Engineer: The target is a processive diacylglycerol beta-glucosyltransferase from Micropruina sp., possibly just one domain of it: MPELMAAADVLITKAGPGTISEGFISGLPIILYSRLPGQEEGNVLYVIGEGAGTWAPEPAMVVSVIQNWLKHPDRLSETTAASRSVARPLAARQIAQHLMKVVRGE

The starting binder is a nanobody: QVQLVESGGGLVQPGRSLRLSCAASGYTVSSSTSAWYRQAPGKQRELVASIYKDGGTTYADSVKGRFTISRDNGKNTVYLQMNSLKPEDTAVYYCNVLNGYYWGQGTQVTVSS

This is the structural model for those sequences.
């Protein structure tokens, strides 16, 4: 596992689709510090656009995000809730859609 | 193509006010969290203020009560109103949008004396 530098309640990760999916499944707010240009920008924009995380490519920015969440736990809770909300309907919908394709023989 | 242009910095005396502007193009600032950071010489970049999608705001303790972050959705611009400026507010001020993803070039604020 690269190297989840996670506190117990926050996922700090590269913008890999696998680790992001694990963050959503775990209902964690996500700090993204790196991405592969061209390949992973959409992953970053998706996490951030859903309100489930923050882009922080420098260590000082990661620290600032964490400090802000410690001082404003309502904003951490909001980010956590956004992460959980993405995981539930997306996972269920994708599973249902996949099963329907199998049933239909598509 | 997203571009952020900060303006409004300058040299001012202690106790005075400045308003910083961060005009965005290629991105709608009201669709995410925007923020102002600052970096003084020899120090790490620190978060100063944030404005969230819902319009809520948060502030660093060192600026609370003196600084106000706001945005004008019609002008697609984020502002930082800085009142009662102190020498320790001297720094390059940077805006960002989309939760830290897009950054401006910075504007210098110097509070002299």
């Amino acid at each position: 596992m690269p190297e989840l530098m996670a506190a117990a309640d926050v996922l700090i990760t590269k913008a890999g689709p696998g680790t992001i999916s694990e963050g959503f499944i775990s209902g964690l707010p996500i700090i993204l510090y790196s991405r592969l240009p061209g390949q992973e920008e959409g992953n970053v924009l998706y996490v951030i656009g859903e309100g489930a995380g923050t882009w922080a490519p420098e260590p000082a920015m990661v620290v600032s995000v964490i400090q802000n969440w410690l001082k404003h736990p309502d904003r951490l809770s909001e980010t956590t809730a956004a992460s959980r909300s993405v995981a539930r309907p997306l996972a269920a919908r994708q599973i249902a859609q996949h099963l329907m394709k199998v049933v239909r023989g598509e | 193509q997203v571009q952020l242009v900060e303006s409004g910095g300058g040299l001012v005396q202690p106790g005075r006010s400045l308003r910083l502007s961060c005009a965005a193009s290629g991105y709608t600032v009201s669709s995410s969290t925007s923020a102002w950071y600052r970096q003084a010489p020899g120090k790490q970049r620190e978060l100063v203020a944030s404005i969230y999608k819902d319009g809520g705001t948060t502030y660093a303790d060192s600026v609370k009560g003196r600084f106000t972050i706001s945005r004008d959705n019609g002008k697609n611009t984020v502002y930082l109103q800085m009142n009662s400026l102190k020498p320790e507010d001297t720094a390059v001020y940077y805006c960002n949008v989309l939760n830290g993803y897009y950054w401006g070039q910075g504007t210098q604020v110097t509070v002299s004396s």

How does it sit on the target?

Analyst: All the structures and binding effects here are computed, not measured. Numbering runs sequentially along each chain, without an antibody scheme.

The binder's CDR3 lies against a largely hydrophobic patch formed by target helix residues E41, V44, L45 and I48 and the strand from G53 to W55. CDR2 meets a more polar patch at target N68, H72 and R75. From the framework, Q44, L47 and W103 rest on target A60, N68 and M61 respectively, and D61 forms a salt bridge with target K71.

Engineer: The first round is Y52D, in CDR2. The tyrosine hydrogen-bonds to target N68 and lies against R75. What happens?

Analyst: The swap scores far below the starting design, and the model cannot place the binder reliably. Aspartate could in principle pair with an arginine, but it is probably too short to replace the ring's contacts.

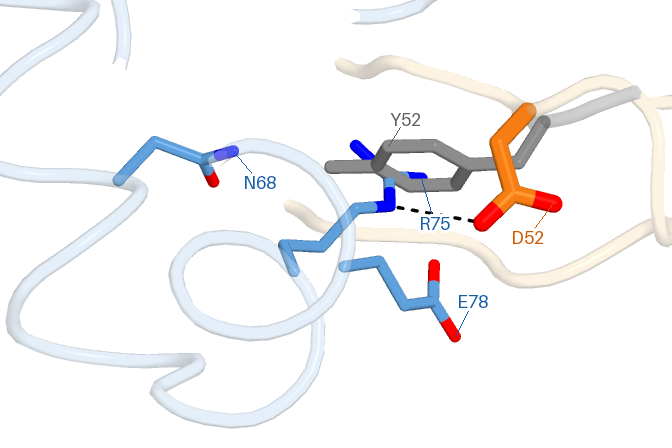
Y52D near target N68, R75 and E78, with the old side chain gray, the new one orange and target residues blue. Throughout, dashed lines are the polar contacts of just the one model drawn; a bond that most other predictions lack is treated as absent in the text.

Engineer: What about N99M with Y101V, in CDR3? N99 touches target I48 and hydrogen-bonds to the backbone of G53 and W55. Y101 hydrogen-bonds to target E41 and nestles against E41, V44, L45, I48 and W55.

Analyst: The pair is predicted to diminish binding greatly, with no dependable pose. Methionine lacks asparagine's amide and valine covers much less surface than tyrosine, so either could be responsible.

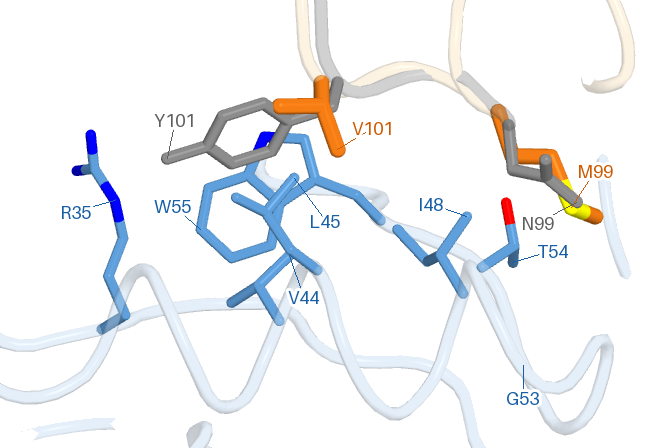
N99M and Y101V near target V44, L45, I48, G53 and W55.

Engineer: Suppose Y52D comes with Y101N, replacing the rings that lie on target R75 and the hydrophobic patch.

Analyst: That scores plainly below the start, and its placement is uncertain. Small polar residues probably cannot supply the lost packing. The contacts don't explain why the drop is smaller than with Y52D alone.

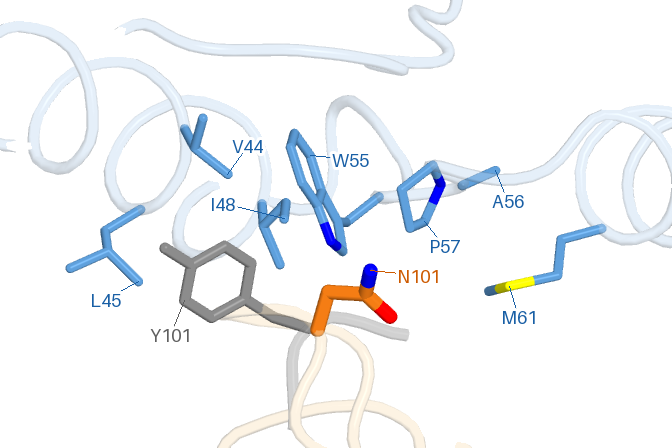
Y101N laid onto the earlier pose, near target V44, L45, I48 and W55.

Engineer: Y52I puts a hydrophobic side chain where tyrosine meets target N68 and R75. How does it fare?

Analyst: It is far less likely to bind, by the model, and no clear pose emerges. Hydrophobicity alone seems insufficient, since isoleucine has neither the flat ring nor the hydroxyl.

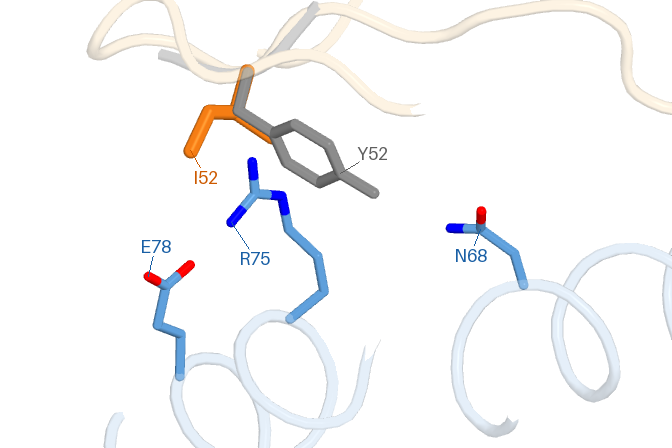
Y52I beside target N68, R75 and E78.

Engineer: This round pairs Y52E, at that same tyrosine, with D54E. Binder D54 forms a salt bridge with target R75, close to the like-charged E78.

Analyst: The calculation strongly disfavors the pair and leaves the binding geometry unresolved. Losing the tyrosine may be enough to explain it, though more negative charge near target E78 could contribute.

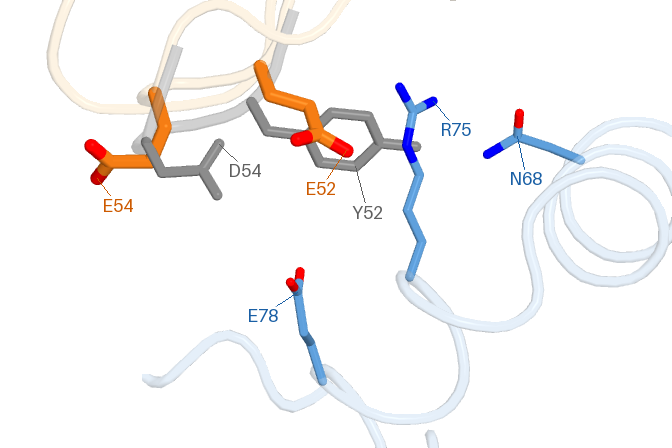
Y52E and D54E beside target N68, R75 and E78.

Engineer: In CDR3, what of G100L with Y101W? The glycine only grazes target W55, while the tyrosine bonds to E41 and covers the hydrophobic patch.

Analyst: Together they score far below the start, without a reliable pose. Leucine may restrict the loop, or tryptophan may crowd the patch. This round cannot separate the two.

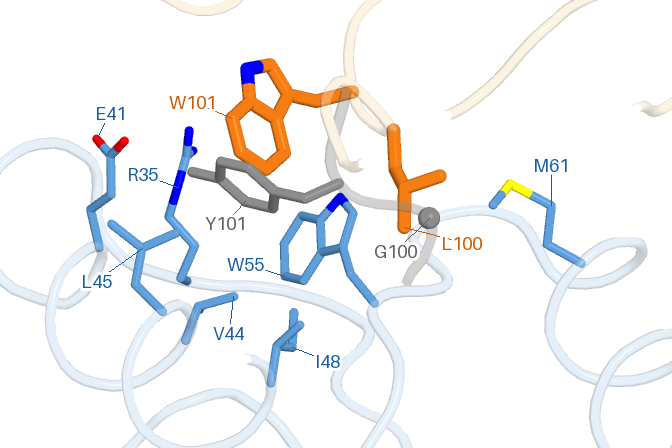
G100L and Y101W laid onto the earlier pose, near target E41, I48 and W55.

Engineer: And T28D with Y101W? T28, in CDR1, has no lasting contact with the target, and Y101 sits as before.

Analyst: This pair is predicted to boost binding and becomes the running best, so both swaps carry forward. W101 loses the hydrogen bond to target E41 but lies against the same five residues, while D28 makes no steady contact. The broader ring is the likelier contributor, though it isn't isolated here. The result also casts suspicion on G100L in the previous round.

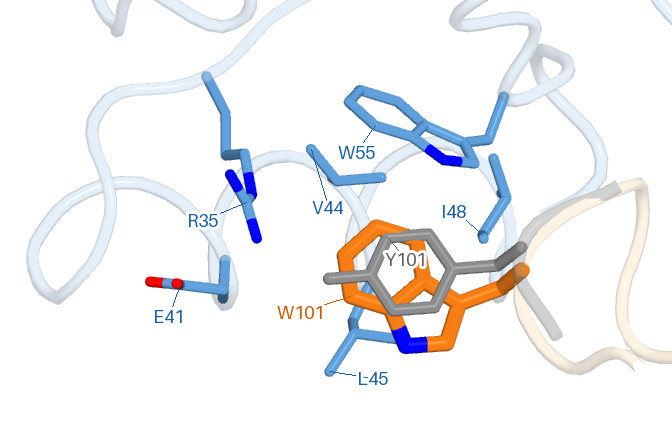
Y101W among target E41, V44, L45, I48 and W55.

Engineer: W101F puts a single ring where the tryptophan touches those five residues. What does that do?

Analyst: It scores far below the running best. Phenylalanine still reaches all five, so the difference may lie in how fully the ring covers them.

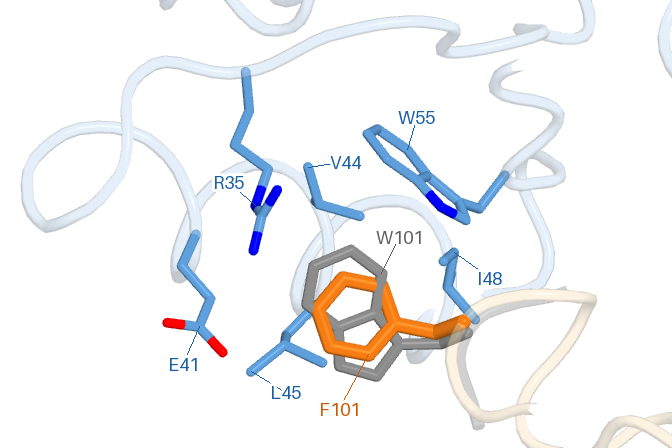
W101F among target E41, V44, L45, I48 and W55.

Engineer: How about L98R, in CDR3? The leucine rests against target I48.

Analyst: The calculation favors it, and R98 joins the running best. Arginine touches target L45 as well as I48, with no salt bridge. Its long carbon stem probably lies across the helix while the charged tip stays in water.

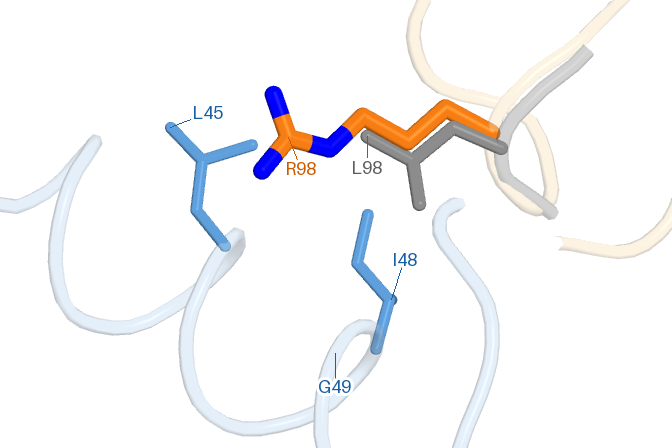
L98R near target L45, I48 and G49.

Engineer: Now take T58W with Y59W, in CDR2. In the running best, T58 hydrogen-bonds to target N68 and touches H72, and the backbone of Y59 bonds to target K71.

Analyst: Predicted binding is sharply diminished. W58 touches target N68 and H72 and bonds to H72, but the bond to N68 is gone. W59 has no stable contact, and binder L47 loses a backbone hydrogen bond to target S64. The added bulk may shift this whole side of the binder.

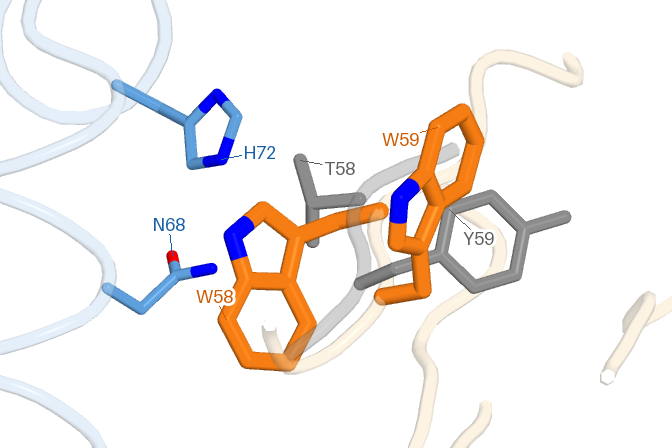
T58W and Y59W near target N68 and H72.

Engineer: What if W101L replaces the ring on the hydrophobic patch with an aliphatic side chain?

Analyst: By the model, that design is much less likely to bind. Leucine keeps target V44, I48 and W55 but loses E41 and L45, which suggests it is too small to span the site.

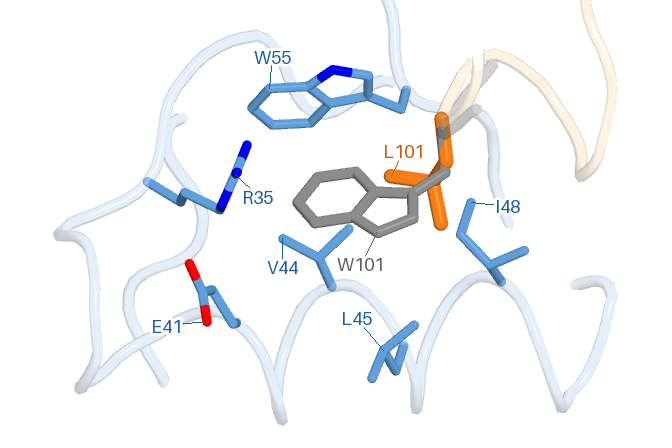
W101L with target E41, V44, L45, I48 and W55.

Engineer: W101Y returns the original tyrosine to that patch. Where does it land?

Analyst: Plainly below the running best. Tyrosine touches all five residues and restores the hydrogen bond to target E41. This round isolates the preference for tryptophan, whose breadth apparently outweighs that bond. The bond may still explain why tyrosine gives up less than phenylalanine does.

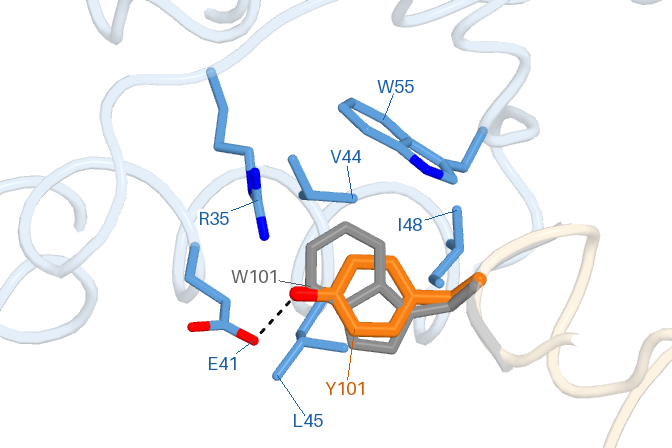
W101Y with target E41, V44, L45, I48 and W55.

Engineer: R98E reverses the charge of the residue lying across target L45 and I48. What is the result?

Analyst: It is disfavored by the calculation. Glutamate touches only I48, as leucine does. Shorter reach is a plausible cause, although an effect of charge cannot be excluded.

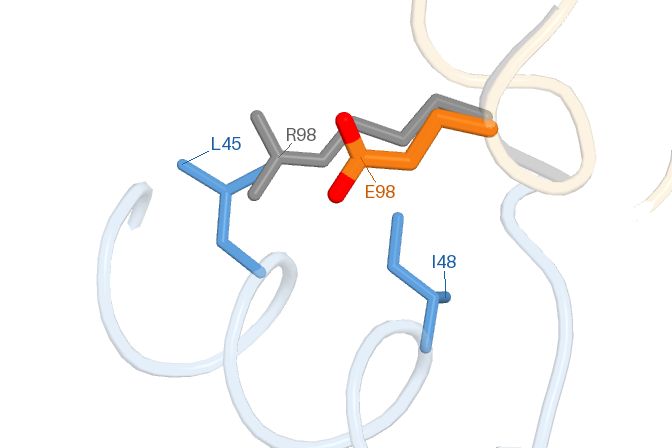
R98E beside target L45 and I48.

Engineer: Consider G56N with N99L. G56, in CDR2, just brushes target R75. N99 now touches target I48 and uses its backbone to bond with T54 and W55.

Analyst: The pair scores far below the running best, with no trustworthy placement. Leucine could keep backbone bonds in principle, but asparagine's side chain may help hold the loop against the strand. G56N could also be at fault.

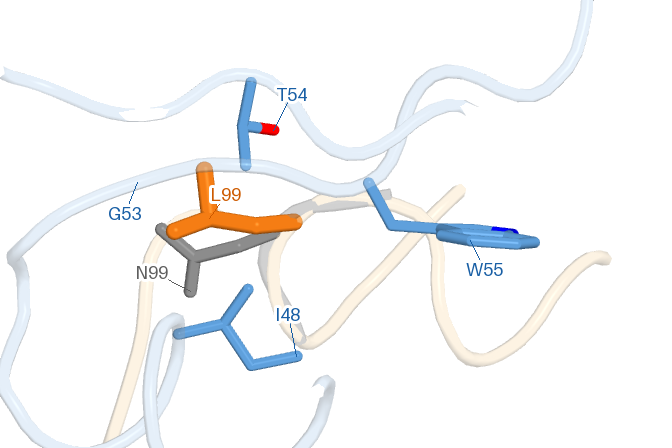
N99L laid onto the earlier pose, near target I48, G53, T54 and W55.

Engineer: What does T57D do? This CDR2 threonine makes only glancing contact with target R75.

Analyst: It scores about level with the running best and is not kept. The aspartate finds no steady partner, so a nearby arginine apparently does not guarantee a salt bridge.

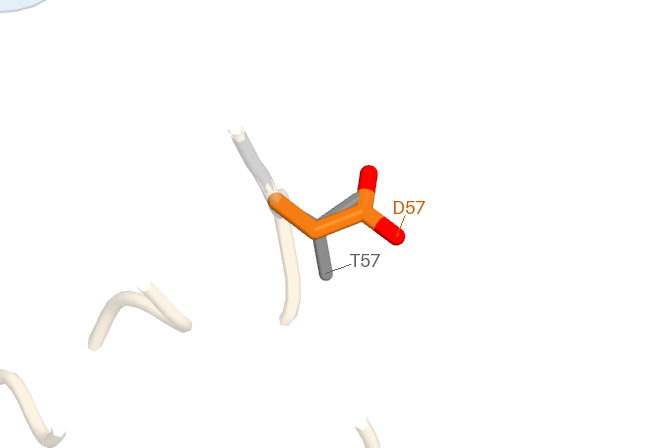
T57D, with no target residue close enough to draw.

Engineer: And Y59K, where the binder's backbone bonds to target K71?

Analyst: Predicted binding is essentially unchanged, and Y59 stays. Lysine only skims target H72, and the bond to K71 disappears, which suggests that bond contributes little.

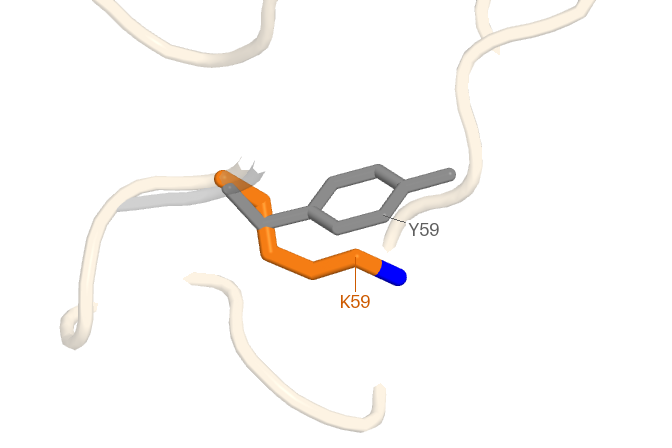
Y59K, with no target residue near enough to show.

Engineer: This round combines R98H and G100P. The arginine lies on target L45 and I48, and the glycine lightly touches T54 and W55.

Analyst: The combination is heavily disfavored by the calculation, which settles on no pose. Histidine has less reach than arginine, and proline may distort the backbone between binder N99 and W101. Neither swap can be blamed alone.

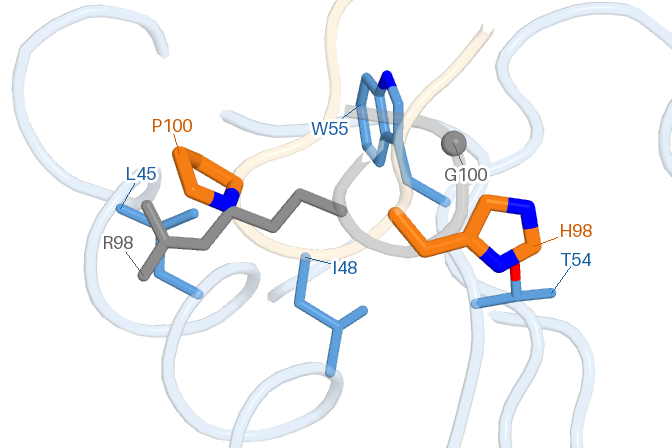
R98H and G100P laid onto the earlier pose, near target L45, I48, T54 and W55.

Engineer: What about S32N, in CDR1? The serine has no consistent target contact.

Analyst: It scores above the running best and is carried forward. N32 hydrogen-bonds to the backbone of target I48. Meanwhile binder N99 leaves I48, gains hydrogen bonds to target T54 and the G53 backbone, and packs against T54. The new bond may help seat CDR3 along the strand.

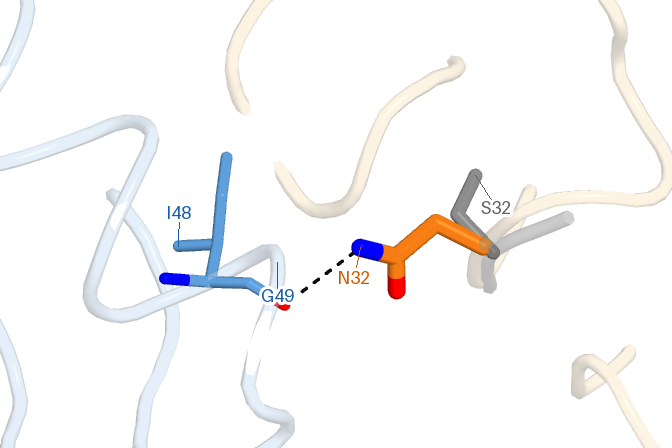
S32N near target I48 and G49.

Engineer: G100F adds a ring where the glycine grazes target W55. How does that compare?

Analyst: It is predicted to diminish binding severely, and the pose becomes uncertain. As a lone swap, it suggests that this position needs glycine's small size or backbone freedom, consistent with the rounds containing leucine and proline there.

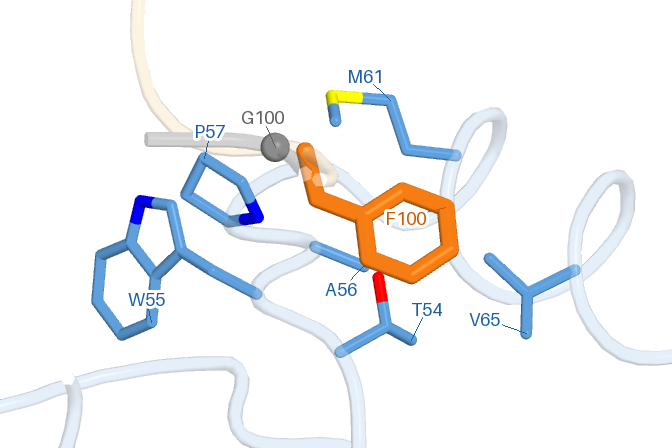
G100F laid onto the earlier pose, near target T54, W55, P57 and M61.

Engineer: Which design is the overall best?

Analyst: The one carrying T28D, S32N, L98R and Y101W: QVQLVESGGGLVQPGRSLRLSCAASGYDVSSNTSAWYRQAPGKQRELVASIYKDGGTTYADSVKGRFTISRDNGKNTVYLQMNSLKPEDTAVYYCNVRNGWYWGQGTQVTVSS

It scores far above the start, and its interface is predicted with confidence.

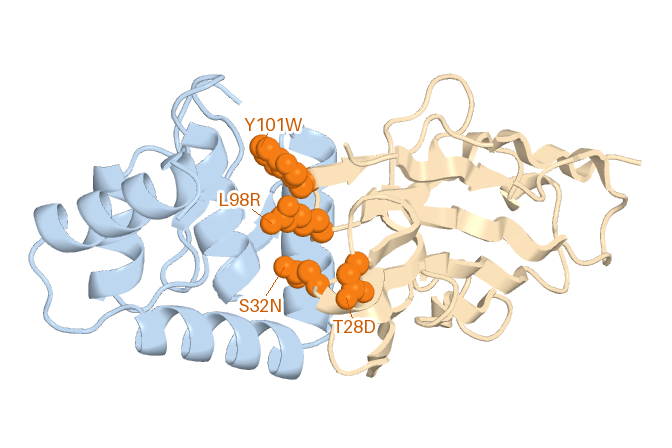
The final complex, with the target pale blue, the binder pale orange and side chains that differ from the start as orange spheres.

Engineer: So what does this target want from a binder?

Analyst: In CDR3, the predictions favor tryptophan at 101 to cover target E41, V44, L45 and W55, and a long arginine at 98 to reach L45. They favor glycine at 100 and designs that keep N99 bonded to the target strand, although N99 is never swapped alone. In CDR1, asparagine at 32 adds a bond to the target backbone, while D28 has no demonstrated role.

On the polar patch, the favored designs keep binder Y52 against target N68 and R75, and the small, polar T58 against N68 and H72. They also keep the salt bridges from binder D54 and D61 to target R75 and K71. Binder positions 57 and 59 each tolerate a charged residue without gain.

The predictions argue against smaller side chains at 101, replacing G100, glutamate at 98, acidic or aliphatic residues at 52, and paired tryptophans at 58 and 59.